# A nanobody against Phloem sap 13 kDa protein 1, mutation by mutation

A tryptophan on a surface loop is the landmark of this site on the target, Phloem sap 13 kDa protein 1 from flowering plants (Mesangiospermae). All structures and binding effects described here are model predictions, and experiments might show something different.

Target sequence: MGQLFSSPAADEGNSPVVAIHSENAWNDHWKSHKDSSKLMVIDFSASWCGPCRFIEPAFKAMAAKYTDVVFVKIDVDELSEVAQQWQVQAMPTFVLVKGGSEVGRVVGAKKDELEKKIEQLRA

Starting nanobody: EVQLVESGGGLVQPGGSLTLSCAASGFGSRIPSGAWYRQAPGKKRELVAGVHSPDDTKYMDSVKGRFTISRDNAKNSVYLQMNSLRAEDTAVYYCAAHGPFDAGKSYWGQGTLVTVSS

A model of the two together, with the target as the first chain:
Amino acid sequence: MGQLFSSPAADEGNSPVVAIHSENAWNDHWKSHKDSSKLMVIDFSASWCGPCRFIEPAFKAMAAKYTDVVFVKIDVDELSEVAQQWQVQAMPTFVLVKGGSEVGRVVGAKKDELEKKIEQLRA
Amino acid sequence: EVQLVESGGGLVQPGGSLTLSCAASGFGSRIPSGAWYRQAPGKKRELVAGVHSPDDTKYMDSVKGRFTISRDNAKNSVYLQMNSLRAEDTAVYYCAAHGPFDAGKSYWGQGTLVTVSS
């Protein structure tokens, strides 16, 4: 039985990153984003991925810092069709979305590049 | 040139064992993690097992207790020991890895066929 540990919806006490575990949850979240002017950053990652592990603390720190930005995590092995839809070919891949459209992308565990794009695009 | 080369596939009877090997070359340094995926005819590719470090492994539920993933850092290789094989384990098995630094690119082998049949 797969039970989520400390992964409720956004804004939990120690991690505001929203972990999406089903296509239905993704579809619902996507519909909500299309009605919002907020930047959304999608972390496409895998549990076994070394570079994903290295950047994870920075990603969580960014989520705590940029409270006007929605941070989402998708496991590509759990939601493979969603990852394919976004043409994810490397991990981690961060897709930046605003108003239902991709406005930027960072491929790899490039924390400084990711944070710069968030700063540029969040306004 | 970066390559992942799988070996060890073949025909085996139910209850049998196989060891799959994946040799990584051309990366310039030790790969930080590795995984085995499989794809049966008409089905989606699925993660079988992944390894980041000796005590940091993941397995799909149906193979827990039967399969063991491991790595040999000196040979830059990843292994999958498959025991108590079942007909349902029949698939092409693919090795996957990420590059050693923040490049993030995924690399895949060509696949090795495992057939479990009496």

Residues are numbered sequentially along each chain, not by an antibody scheme. The tryptophan is target Trp48. Around it the binder places Ser33 and Ala35 from its first binding loop, CDR1, Tyr37 and Leu47 from the framework, and Ala96 and His98 from CDR3.

Binder Tyr37 also hydrogen-bonds to target Trp48 and Asp77, and binder Gly104 pairs backbone to backbone with target Met91. Salt bridges link binder Asp56 to target Arg53 and binder Lys44 to target Glu81. Each variant is built on the best design so far, called the baseline, and is compared with it.

## H98Q+S106Y

The first variant combines H98Q+S106Y in CDR3 and is expected to be a stronger binder. Gln98 keeps the histidine's hydrogen bond to the target's Met91 backbone and its contacts with Trp48 and Cys49, but gives up packing against Pro51 and Met91. Binder Tyr106 rests against that methionine, which the serine only grazed.

Elsewhere, binder His52 and Lys58 settle against target Gly50 and Ser47, respectively. Covering a hydrophobic methionine with an aromatic ring may help, but neither mutation can be credited alone. Both are carried forward.

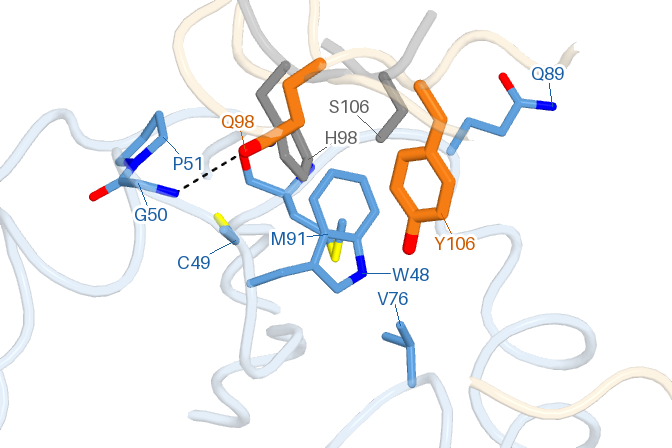
H98Q+S106Y near target Trp48, Cys49 and Met91, with old side chains in gray, new ones in orange and target residues in blue. Only one of the repeated predictions is pictured each time, with dashes for its possible hydrogen bonds; a bond that most other predictions lack is treated as absent in the text.

## S33T+A35L

With S33T+A35L in CDR1, a far weaker binder is expected. In the baseline, Ser33 hydrogen-bonds to the target backbone at Trp48 and Gly50, and both small binder residues lie against the tryptophan. The variant cannot be placed reliably on the target. Crowding is a plausible cause, though either mutation could be responsible, and neither is kept.

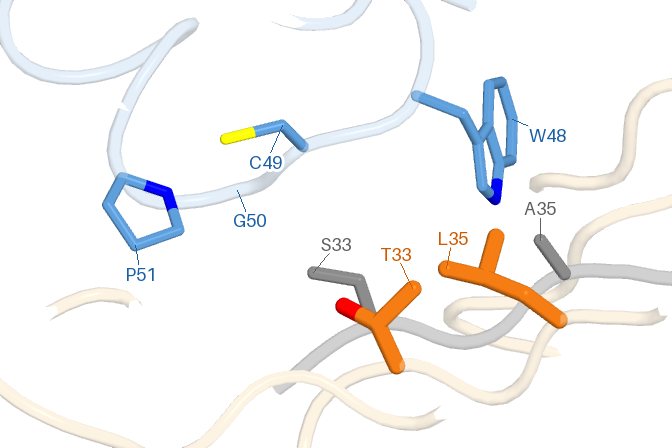
S33T+A35L beside the target stretch from Trp48 to Pro51.

## P32I

P32I, also in CDR1, leaves expected binding about the same. The proline has no consistent partner, whereas the isoleucine reaches target Pro51, and binder His52 shifts its contact from target Gly50 to Arg53. An added hydrophobic contact need not bring a net gain. Pro32 stays.

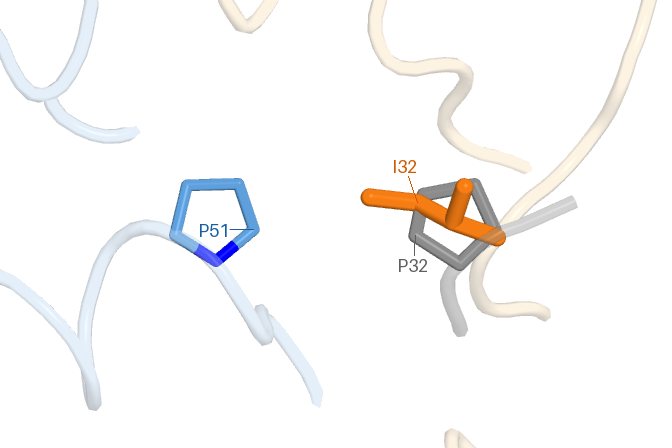
P32I with target Pro51.

## K58H

The CDR2 mutation K58H is expected to give a weaker binder. Lysine lies against target Ser47, while histidine hardly reaches it. The shorter, stiffer side chain probably fits this edge of the site less well, and Lys58 is retained.

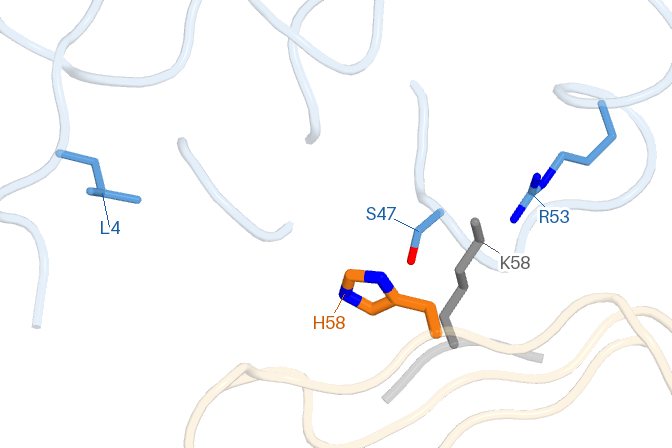
K58H with target Leu4, Ser47 and Arg53.

## S33Y

S33Y is expected to make this baseline a far weaker binder. It removes the serine that hydrogen-bonds to the backbone of target Trp48 and Gly50, and no dependable bound arrangement emerges. The large ring may lack room among its present neighbors, but there are no new contacts to confirm that. The mutation is dropped.

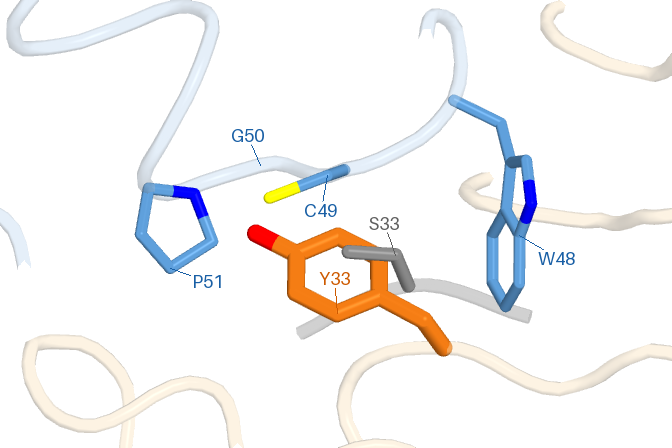
S33Y near target Trp48, Cys49, Gly50 and Pro51.

## G50L

A far weaker binder is also expected from G50L in CDR2. The binder's own Gly50 only brushes target Trp48, and with leucine there the complex has no trustworthy structure. Glycine may matter for the space it leaves beside the tryptophan, even though it contributes little contact. It remains in place.

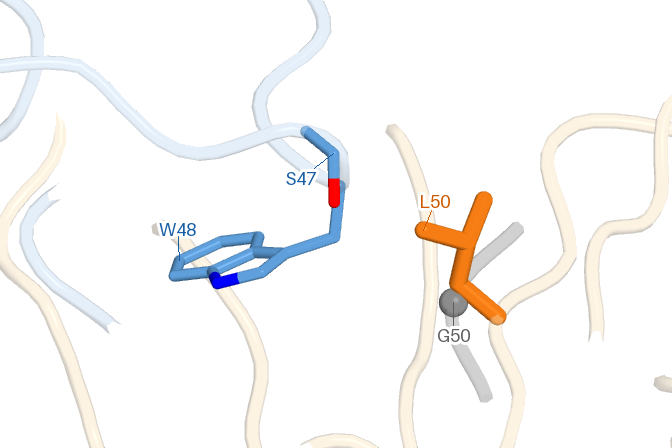
Binder mutation G50L beside target Ser47 and Trp48.

## A97I

The A97I variant is expected to bind much as the baseline does. Alanine and isoleucine at this CDR3 position both make only marginal contact with target Trp48, which suggests that the added bulk lies away from the interface. The baseline is unchanged.

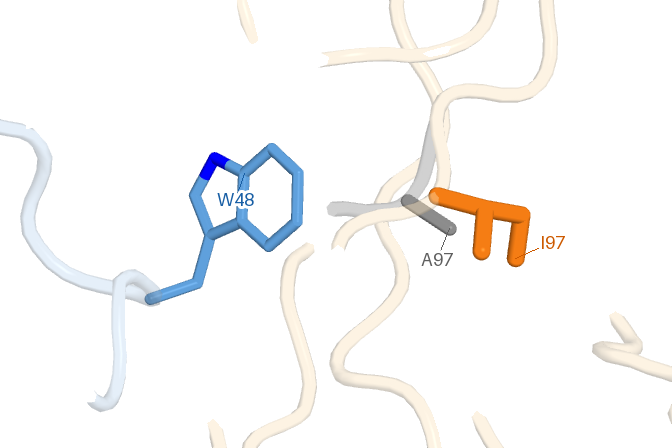
A97I with target Trp48.

## H52I

H52I in CDR2 yields what is expected to be a stronger binder. Histidine touches target Gly50; isoleucine keeps that contact and also meets Trp48. A branched hydrocarbon suits the tryptophan's broad, largely nonpolar indole ring, so better hydrophobic packing is the likely explanation. Ile52 joins the baseline.

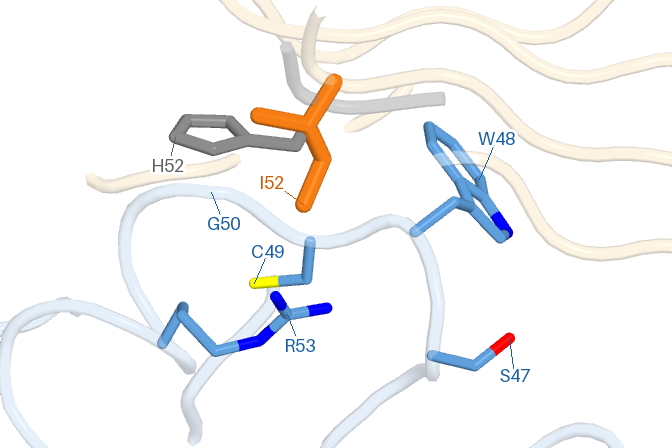
H52I near target Trp48, Gly50 and Arg53.

## Y106I

Back in CDR3, Y106I is expected to make a stronger binder. In the current baseline, Tyr106 lies across target Gln89, Ala90 and Met91. Isoleucine retains the Met91 contact, reaches Trp48 and forms a main-chain hydrogen bond with the backbone of Gln89.

Binder Pro32 also gains contact with target Pro51, as does binder Ile52 with target Arg53. The more compact side chain may let the nanobody seat more closely. Ile106 is carried forward.

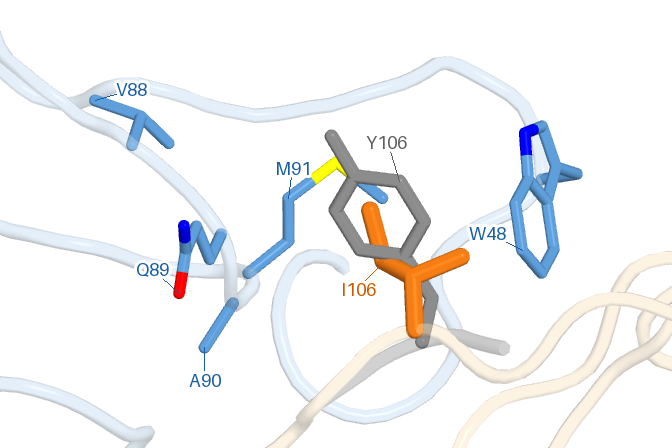
Y106I among target Trp48, Gln89, Ala90 and Met91.

## S33I+A96I

Together, S33I+A96I are expected to produce a far weaker binder. Both isoleucines still touch target Trp48, but position 33 loses its hydrogen bond to that residue's backbone. Binder Pro32 also parts from target Pro51, and binder Gln98 from target Cys49. The missing bond, the extra bulk or both could be responsible. The pair is discarded.

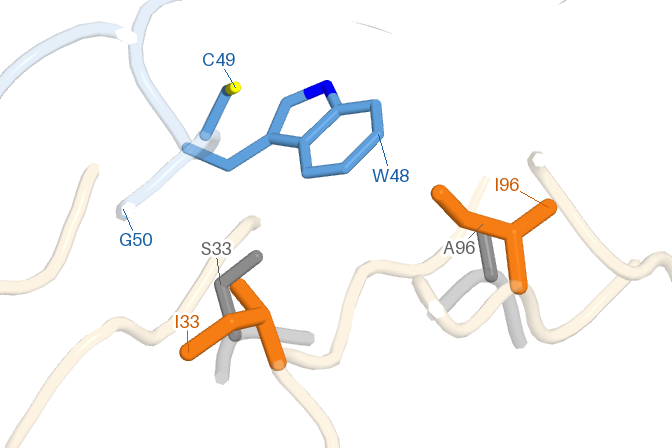
S33I+A96I around target Trp48, Cys49 and Gly50.

## I106T

No clear change in binding is expected from I106T. Threonine preserves the contact with target Trp48 and the backbone bond to Gln89, although packing against Met91 is lost, as is the contact of binder Pro32 with target Pro51. Both side chains branch close to the backbone, and that shared shape may be enough here. Ile106 stays.

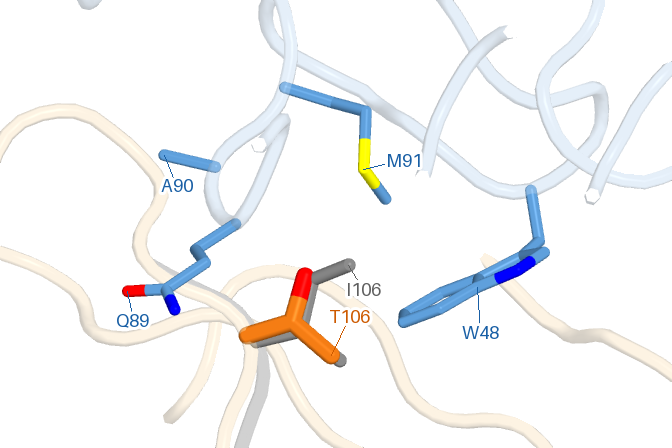
I106T with target Trp48, Gln89 and Met91.

## K58L

K58L is expected to be neither a stronger nor a weaker binder. Leucine maintains the contact with target Ser47 and adds one with Trp48, while binder Pro32 slips off target Pro51. Alongside the histidine result, this suggests that reaching Ser47 matters more than carrying a positive charge. The baseline keeps its lysine.

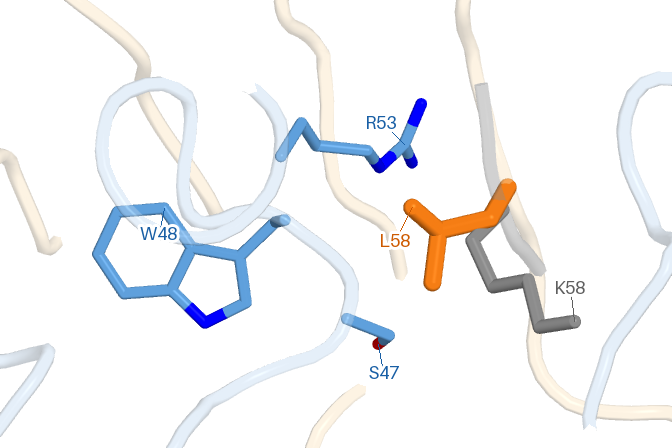
K58L near target Ser47, Trp48 and Arg53.

## A35Y

With A35Y in CDR1, the expectation is a far weaker binder. Alanine's methyl group sits directly against target Trp48, and the tyrosine variant finds no convincing position on the target. Like the earlier pair containing A35L, this fits the idea that a large side chain here takes space the tryptophan needs. Ala35 is retained.

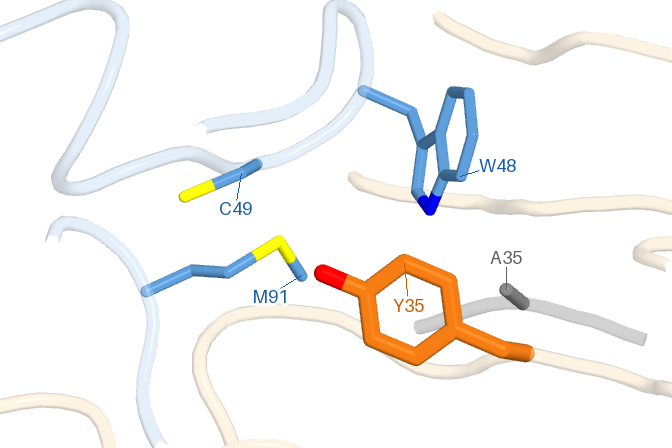
A35Y with target Trp48, Cys49 and Met91.

## S33Y

Made on the present baseline, S33Y is expected to give a stronger binder. The serine's hydrogen bond to the target's Trp48 backbone disappears, but tyrosine spreads over Trp48, Gly50 and Pro51, while binder Pro32 loses touch with that proline. Glycine and proline offer good surfaces for a flat aromatic ring.

The same mutation fares far worse on the earlier baseline, which differs only in having His52 and Tyr106. One or both of the isoleucines now at those positions presumably allow the ring to fit. Tyr33 enters the baseline.

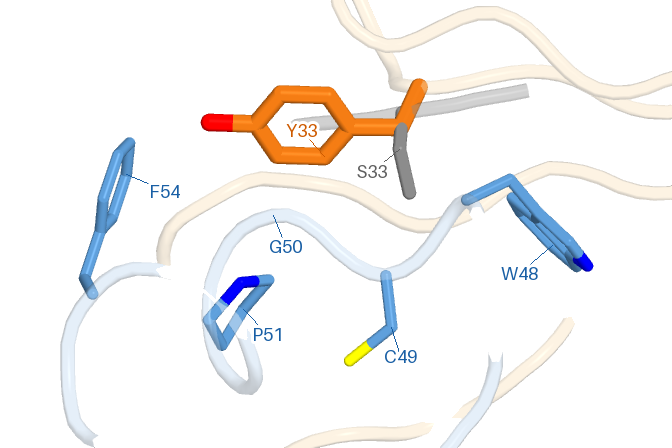
S33Y with target Trp48, Gly50, Pro51 and Phe54.

## P32I

Repeated next to Tyr33, P32I again leaves expected binding essentially unchanged. This time neither proline nor isoleucine makes a lasting target contact, perhaps because the tyrosine already covers target Pro51. The mutation is not kept.

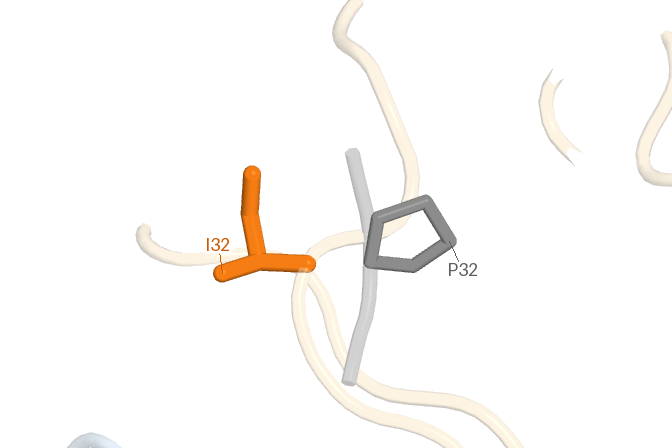
P32I, with no target residue close enough to be drawn.

## A96M

The CDR3 variant A96M is expected to be a far weaker binder. Methionine touches target Trp48 just as alanine does, but the surroundings shift. Binder Tyr37 loses its hydrogen bond to Trp48, binder Lys58 leaves target Ser47, and binder Tyr33 trades target Gly50 for Cys49.

Binder Ile106 gains contact with target Ala90 and recovers the backbone bond to Gln89, which this baseline lacks, yet these do not compensate. The longer side chain probably pushes the tryptophan out of its favored position. Ala96 stays.

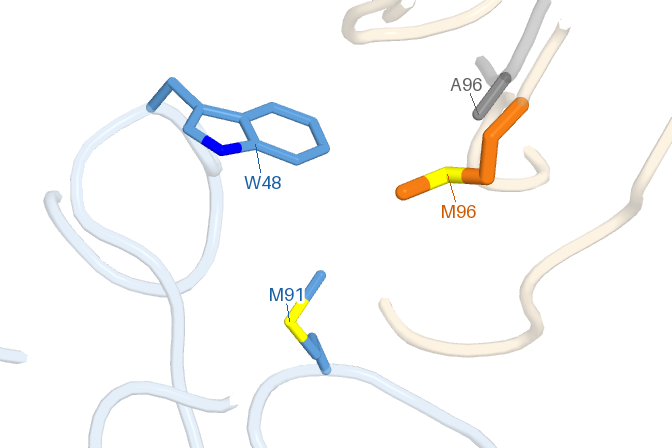
A96M beside target Trp48 and Met91.

## A103S

A103S in CDR3 makes little difference to expected binding. Both residues merely skim target Ala90, Val107 and Gly108, so the new hydroxyl seems to find no partner. Binder Ile52 loses contact with target Arg53 at no evident cost, and the baseline stands.

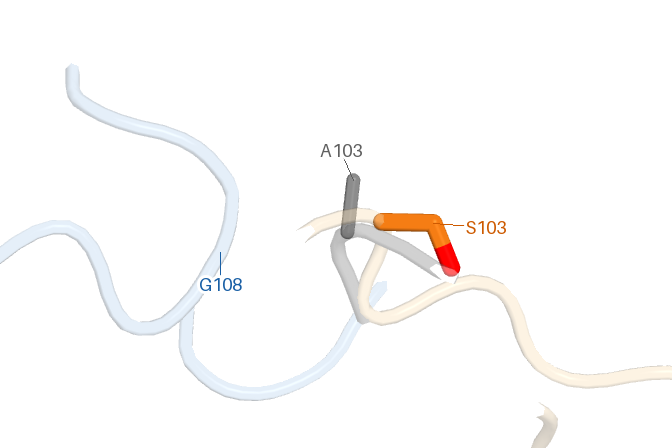
A103S near target Gly108.

## The design with S33Y+H52I+H98Q+S106I

The best design overall carries S33Y+H52I+H98Q+S106I. Its interface is modelled with confidence, and it is expected to be a far stronger binder than the starting nanobody.

Final sequence: EVQLVESGGGLVQPGGSLTLSCAASGFGSRIPYGAWYRQAPGKKRELVAGVISPDDTKYMDSVKGRFTISRDNAKNSVYLQMNSLRAEDTAVYYCAAQGPFDAGKIYWGQGTLVTVSS

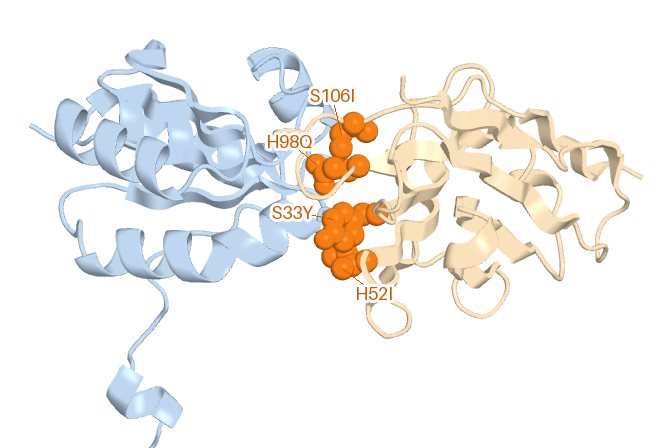
The whole final complex, with the target in pale blue, the binder in pale orange and the side chains that differ from the start as orange spheres.

## What this target wants from a binder

The predictions favor a close, largely hydrophobic enclosure for target Trp48. The binder supplies small alanines at 35 and 96, with Tyr37, Leu47, Ile52 and a compact branched residue at 106 around them. Tyrosine at 33 extends the cover to target Gly50 and Pro51, but is favored only in the background containing Ile52 and Ile106.

The favored design also keeps polar anchors. Binder Tyr37 hydrogen-bonds to target Trp48 and Asp77, binder Gln98 and Gly104 hold the target's Met91 backbone, and binder Asp56 pairs with target Arg53. Position 58 does best with a side chain that reaches target Ser47, whether lysine or leucine.

The predictions argue against added bulk at binder positions 35, 50 and 96 and against histidine at 58, and they are indifferent to the mutations tried at 32, 97 and 103. Above all, they favor side chains that meet the tryptophan while leaving it room to sit.